Mutating a nanobody against a Spo0A domain protein

The target was the sporulation initiation factor Spo0A C-terminal domain-containing protein from Eubacteriales.

Target sequence: MSTVSNRAINDYLSEVGIYHSSRAYEFLLIGIRAILDGAVDRYRAGAIYDYVANQAGVKSDQVDRAIRQAIRKTASPISNKEFLIRAADELKFTADANAFLFAGPSESSG

Starting nanobody, numbered sequentially rather than by an antibody scheme: QVQLQESGGGLVQPGGSLRLSCAASGDVLNIVGIGWYRQSPGKQRELVATITWFRITKHVYSVKGRFTISRENAKNAWYLQMNSLKPEDTGVYYCHAYLRDVAGSWGQGTQVTVSS

Here is the predicted structure of the unmutated complex.
Amino acid sequence: MSTVSNRAINDYLSEVGIYHSSRAYEFLLIGIRAILDGAVDRYRAGAIYDYVANQAGVKSDQVDRAIRQAIRKTASPISNKEFLIRAADELKFTADANAFLFAGPSESSG
Amino acid sequence: QVQLQESGGGLVQPGGSLRLSCAASGDVLNIVGIGWYRQSPGKQRELVATITWFRITKHVYSVKGRFTISRENAKNAWYLQMNSLKPEDTGVYYCHAYLRDVAGSWGQGTQVTVSS
């Protein structure tokens, strides 16, 4: 469904100051992927945490706590839900902009 | 609806600098990111640089190191600082707002001319 790669999600997280060594890294990657793919209701934070917790084999409290701690270290501390939604939106924007640059049969445009 | 207005274009000598501004009004909270594009004479409009709400930027190779896209803090304004300008940078520069869930908005453009 989404044309955004996991590599793009990884690069995005690094750009905002969240690195693969962070405890929250896997949770954020799973959560952002789920939003991009439409696997969860992005407007329900509990649904996102439950999905991530199930995929990662942990409890939802662990997901919430780890993400909150990671986001607190960024330059723009916002709620976990707002961060996840904006990350997905910005990744889609970046992918669409790159597609215009190279105007090819790139990653499904739509 | 989001309305965009560019400004700051003009005539400048090679090696000079200009700062383009893009001011947004309307439903500005829907803006996910901003792109600067340019259209040189006889060519198709091309992307120059992008910036997201979190200020993640990308620049095309031909302007990297010379142009810098930025966002004014707490305002609905974006800039393209253009240094070390070359005649091939001549063209009409447009800002484009990528909007959440709807078609994006274009400004009307501002002319940049780099000539001795």

Every structure and every effect on binding described here came from a prediction model, not a laboratory test.

Design 1. For the L29->E variant, predicted binding to the target stayed about the same. In this CDR1 position, leucine and glutamate alike only grazed the target's R86. The new negative charge formed no salt bridge with that arginine, and the starting nanobody remained the reference, the design to beat.

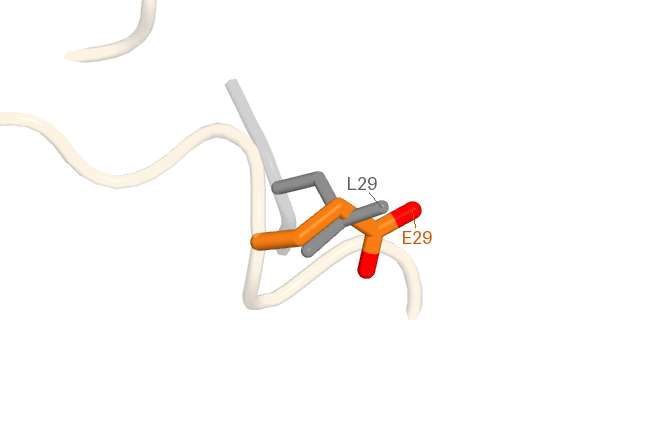
L29->E, with the old side chain in gray and the new one in orange; target residues are blue in close-ups, but none is near enough to appear here. In every panel, a dashed line is a polar contact in that particular model; the text goes by what most predictions agree on, which may be fewer bonds.

Design 2. What Y98->R did, basically, was boost predicted binding. The CDR3 tyrosine had rested against the target's F93 and hydrogen-bonded to its D96. Arginine kept the F93 contact and made a salt bridge with D96, probably benefiting from a side chain long enough to lie along a ring and still deliver a positive charge. This became the reference.

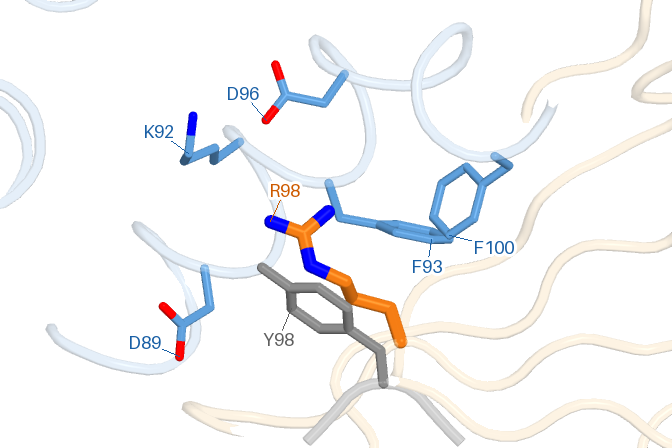
Y98->R among target residues D89, K92, F93, D96 and F100.

Design 3. Mutant D101->G showed diminished binding in the model. The CDR3 aspartate had hydrogen-bonded to Y43 in a target loop, whereas glycine made no lasting contact. Losing that bond, or loosening CDR3, may have been the cost in this setting. The reference kept D101.

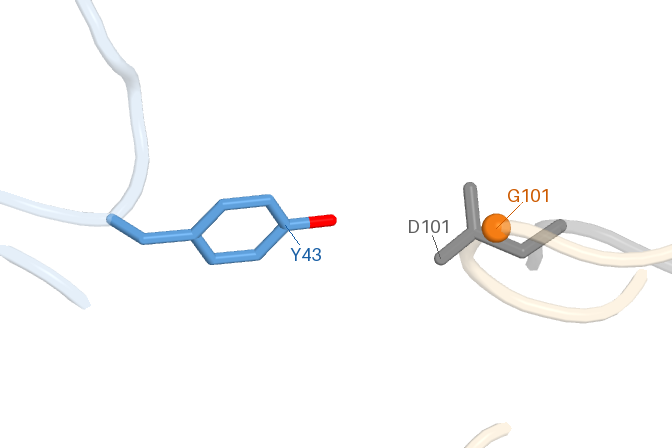
D101->G beside the target's Y43.

Design 4. For the R100->K variant, predicted binding deteriorated sharply. The CDR3 arginine had formed salt bridges with the target's E82 and D89, despite lying near its positively charged R86. With lysine, the nanobody could not be placed reliably. Charge alone was apparently not enough, perhaps because lysine lacks arginine's broad, forked tip. R100 stayed.

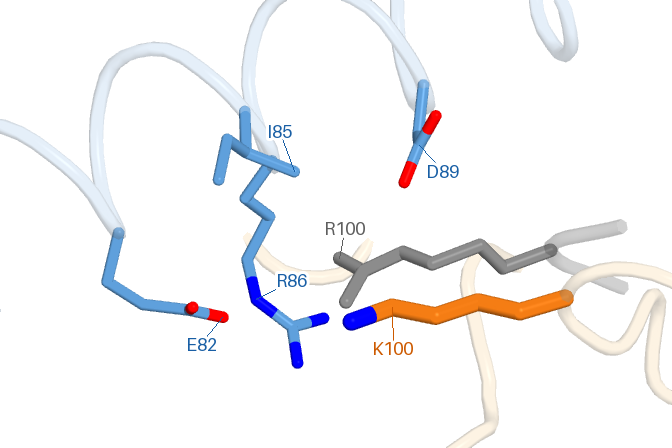
R100->K with target residues E82, I85, R86 and D89.

Design 5. What T52->R and I56->T did together was greatly reduce expected binding. In CDR2, T52 had hydrogen-bonded to the target's E90 and nestled against E90 and F93, while I56 leaned on the target's Y12 and E15. No convincing complex emerged. Arginine may have crowded a snug site, or threonine may have offered too little nonpolar surface. Neither mutation was kept.

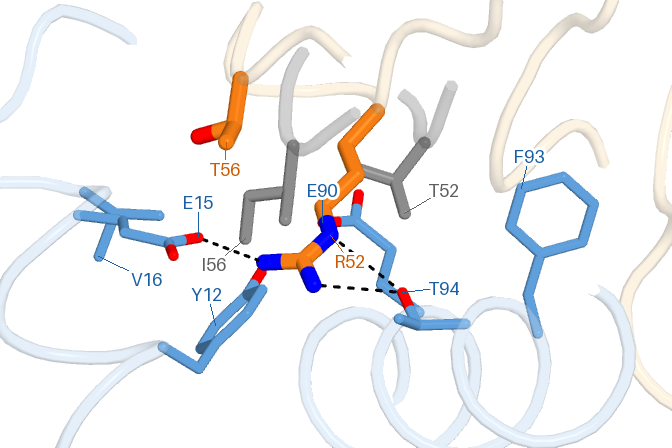
T52->R and I56->T with target residues including Y12, E15, E90 and F93.

Design 6. The mutant carrying G33->Y and R100->V had much weaker predicted binding, and its position on the target was uncertain. G33 in CDR1 had just brushed the target's F93, where a tyrosine ring might not fit. Valine could not replace the arginine's salt bridges to the target's E82 and D89. Either change could have been responsible, and both were dropped.

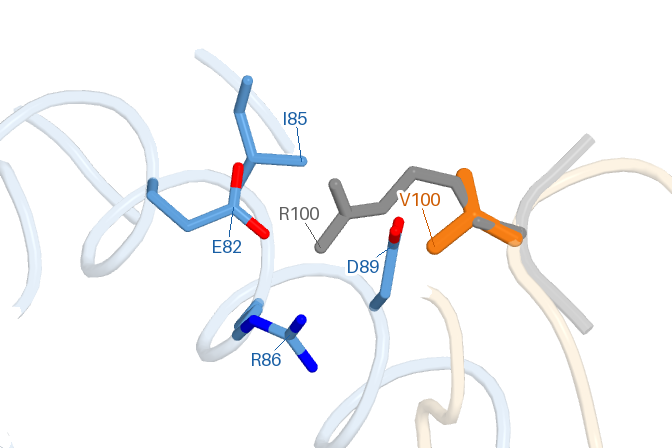
R100->V with target residues E82, I85, R86 and D89.

Design 7. For the I34->P variant, computed binding fell steeply, leaving no dependable placement. This CDR1 isoleucine had hardly touched the target's F93, so lost contact explained little. Proline restricts the backbone and removes its hydrogen-bond donor, which may have distorted the nanobody locally. The reference was unchanged.

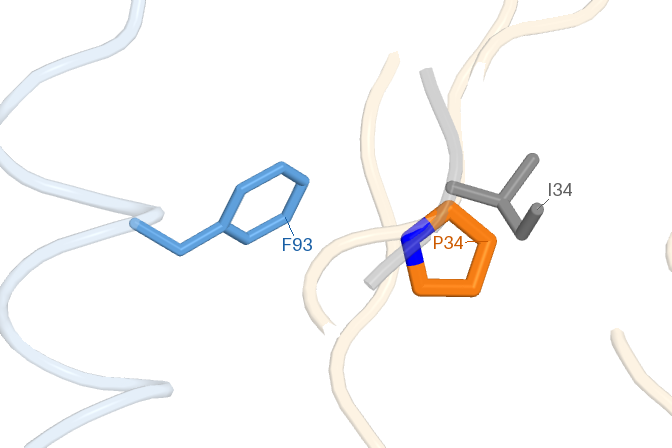
I34->P near the target's F93, with the variant laid onto the earlier design's pose.

Design 8. What F54->P did was cut predicted binding drastically. The CDR2 phenylalanine had sat against the target's V16, S76, F83, R86 and E90, and the proline variant found no credible fit. It probably left that site underfilled and may also have bent the loop. The mutation was discarded.

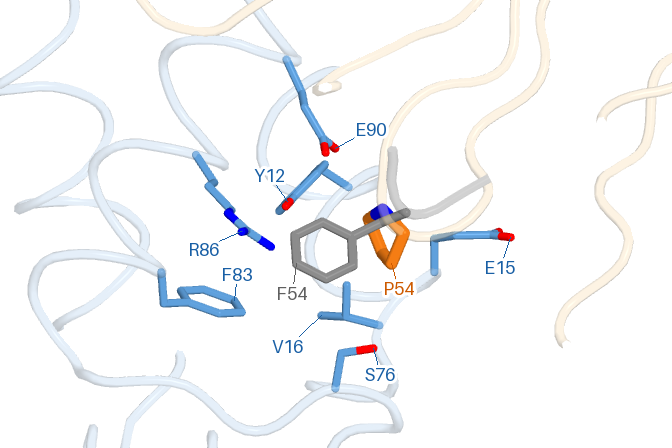
F54->P among target residues including V16, S76, F83, R86 and E90.

Design 9. With mutations V32->S and R100->K, modelled binding was greatly diminished, and no trustworthy complex formed. V32 in CDR1 had packed against the target's D89, E90 and F93, a job that small, polar serine might do poorly. But R100->K had already caused a large loss alone, so the serine's effect could not be read. Neither was carried forward.

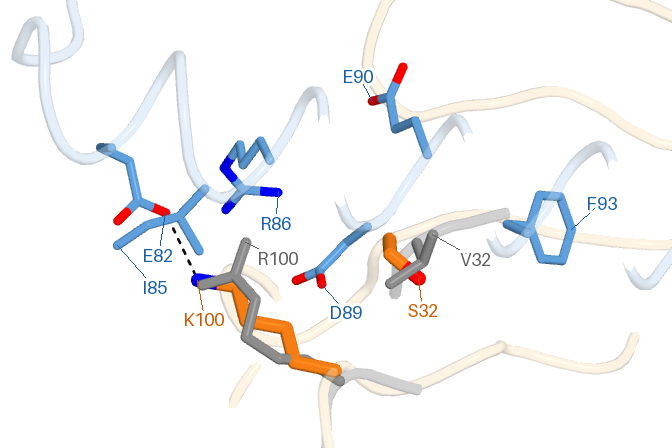
R100->K and V32->S with target residues including E82, D89, E90 and F93.

Design 10. For the variant with R100->S and A103->P, predicted binding deteriorated severely. Its docking was unresolved, but serine could not have supplied the salt bridges to the target's E82 and D89. That seemed the likelier cause, since A103, also in CDR3, had made no consistent contact. The reference stood.

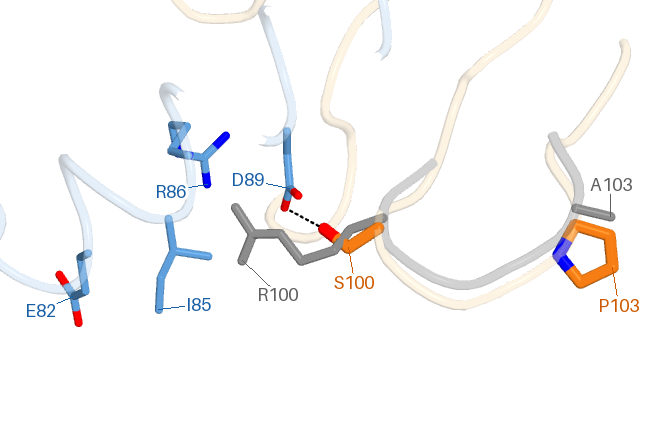
R100->S and A103->P with target residues E82, I85, R86 and D89.

Design 11. What F54->H and G104->D did was improve predicted binding. Histidine retained packing against the target's V16, R86 and E90 and added hydrogen bonds to its Y12 and E90, along with a backbone bond to E90. Position 104 in CDR3 had no stable contact before or after. A polar ring plausibly suited this partly polar site, though the histidine was never tested alone. Both mutations entered the reference.

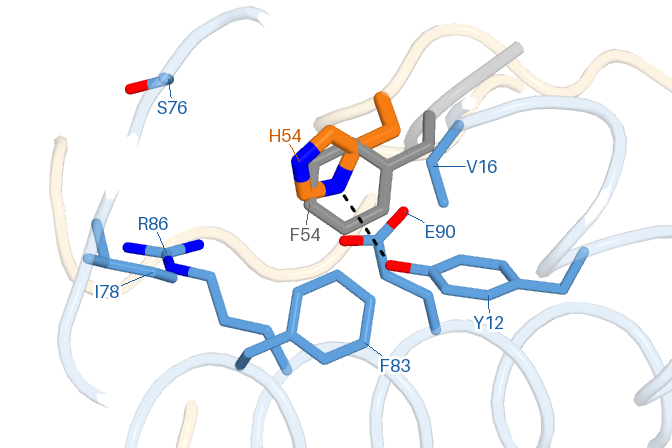
F54->H among target residues including Y12, V16, S76, R86 and E90.

Design 12. The mutant with N30->D and I31->P showed enhanced binding in the model. In CDR1, position 30 gained a glancing contact with the target's R86, while position 31 lost one. The nanobody also shifted: its framework Y37 now met the target's F100, its W53 gained packing on the target's I78 and E90, and its L29 lost a backbone hydrogen bond to R86. The gain may have come from this reseating, perhaps helped by a stiffer loop or a negative charge near R86. The pair joined the reference.

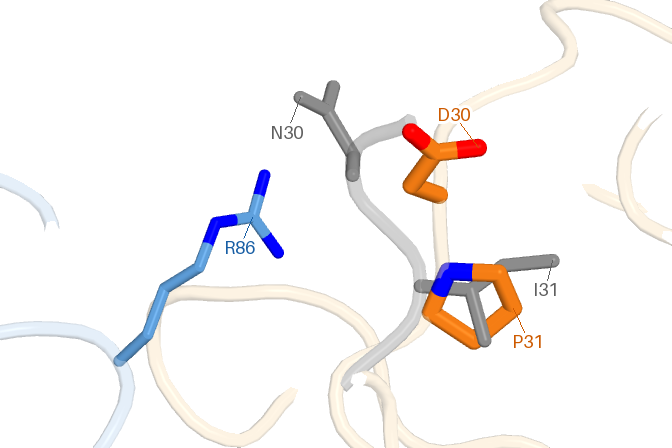
N30->D and I31->P near the target's R86.

Design 13. For the variant with K58->N and A103->P, predicted binding persisted largely unchanged. In CDR2, asparagine hydrogen-bonded to the target's N98, where lysine had lacked a regular partner. Position 103 stayed out of contact, and the nanobody's D101 lost its bond to the target's Y43. These changes may have cancelled out or simply mattered little. Neither mutation was adopted.

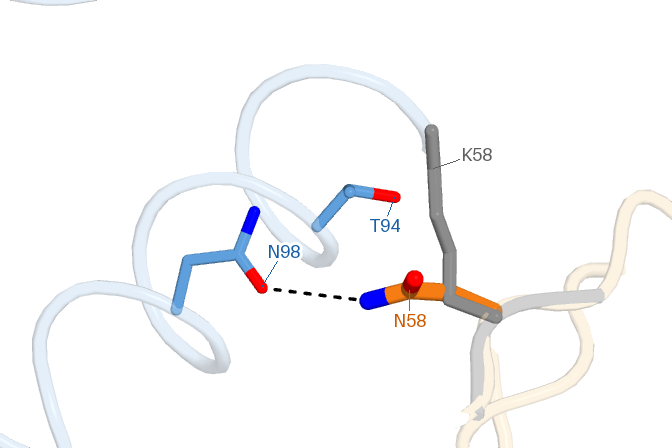
K58->N with target residues T94 and N98.

Design 14. What K58->N did alone was leave expected binding about where it had been. The bond to the target's N98 appeared again, this time without the loss at its Y43, yet brought no clear benefit. It may merely have replaced a hydrogen bond to water. The reference kept K58.

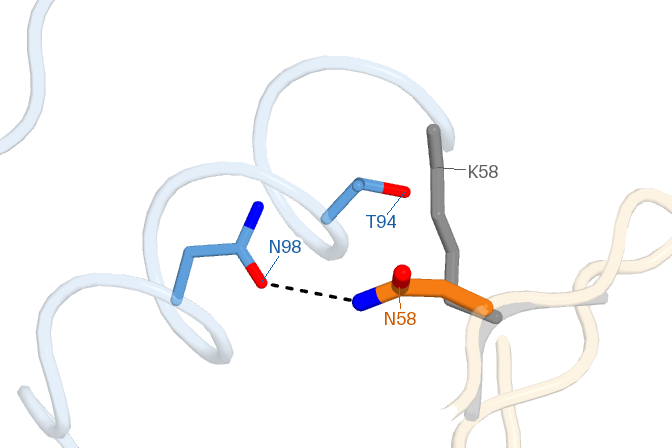
K58->N beside the target's T94 and N98.

Design 15. In the mutant with L29->N and D101->G, predicted binding was roughly preserved. Position 29 did not engage the target with either residue, and glycine again removed the hydrogen bond to the target's Y43. D101->G had hurt in design 3, so its cost seemed to depend on the surrounding sequence; the contacts did not explain the difference. The reference held.

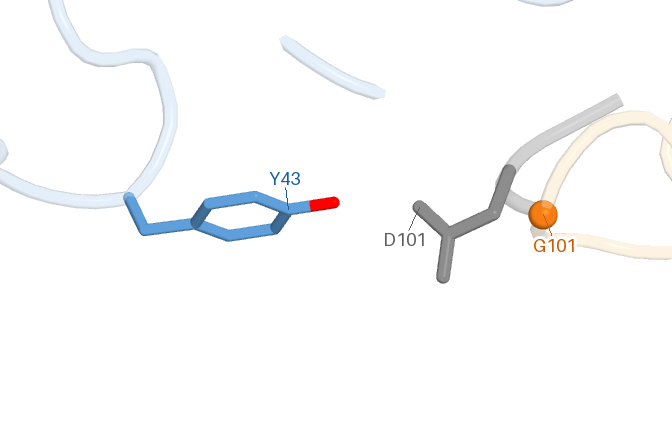
D101->G next to the target's Y43.

Design 16. For the G33->S variant, computed binding dropped heavily, with no reliable arrangement on the target. Glycine had only skimmed the target's F93, yet even a small side chain was poorly tolerated. Together with the tyrosine in design 6, this suggested a lack of room or a backbone shape that favors glycine. G33 stayed.

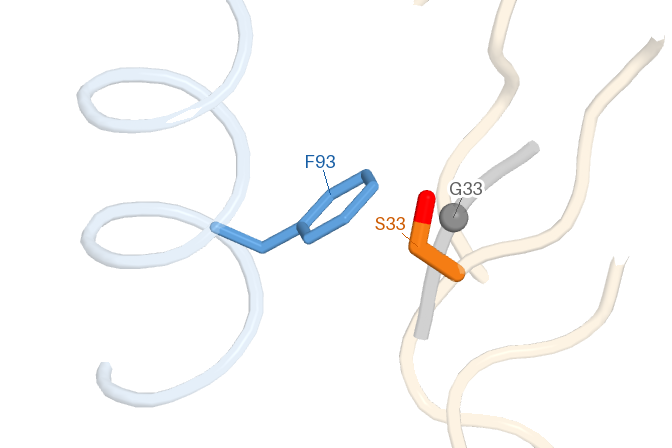
G33->S beside the target's F93.

Design 17. What W53->S and H54->N did was reduce predicted binding. Serine traded tryptophan's packing on the target's I78, R86 and E90 for a hydrogen bond to E90. Asparagine kept the bond to the target's Y12 and the backbone bond to E90, but lost histidine's other hydrogen bonds and its packing on the target's V16, S76, F83 and E90. Small polar groups apparently could not replace this pair of rings, and both mutations were left behind.

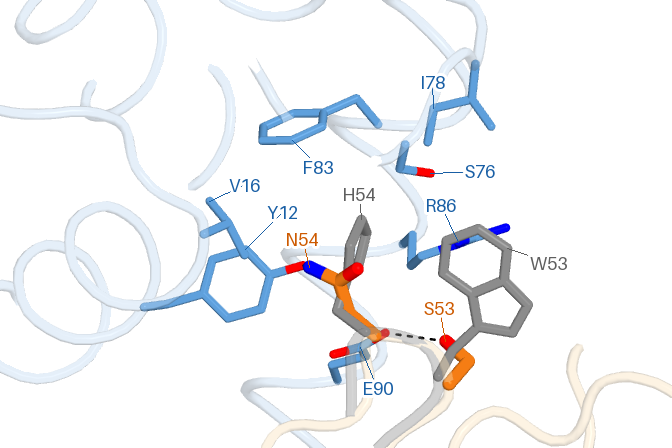
H54->N and W53->S among target residues Y12, V16, S76, I78, F83, R86 and E90.

The best overall was design 12, carrying N30->D, I31->P, F54->H, Y98->R and G104->D. Its predicted binding was far better than the starting nanobody's, and its interface was modelled with confidence.

Final sequence: QVQLQESGGGLVQPGGSLRLSCAASGDVLDPVGIGWYRQSPGKQRELVATITWHRITKHVYSVKGRFTISRENAKNAWYLQMNSLKPEDTGVYYCHARLRDVADSWGQGTQVTVSS

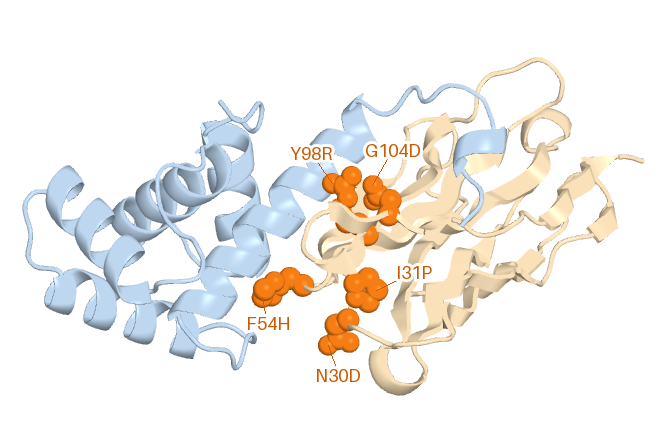
The final complex, with the target in pale blue, the nanobody in pale orange and the side chains that differ from the start as orange spheres.

The predictions favored a binder that met the target's acidic helical face with CDR3 arginines: R98 paired with the target's D96, and R100 with its E82. Between those acids, the target's F93 was surrounded by the nanobody's V32, T50, T52, H96 and R98. Framework residues Y37, R45 and W106 covered the target's F100, though they were never mutated.

In CDR2, the favored combination was a small hydrogen-bonding residue at 52, a large aromatic at 53, a polar ring at 54 and a nonpolar side chain at 56. The first three converged on the target's E90, although much of the evidence for these preferences came from paired mutations.

The predictions argued against replacing the nanobody's R100, even with lysine, adding a side chain at G33, putting proline at 34 or 54, or shrinking 53 and 54 together. Changes at 29 and 58 made little difference, and a new hydrogen bond was not enough by itself. The favored designs combined polar contacts with close packing.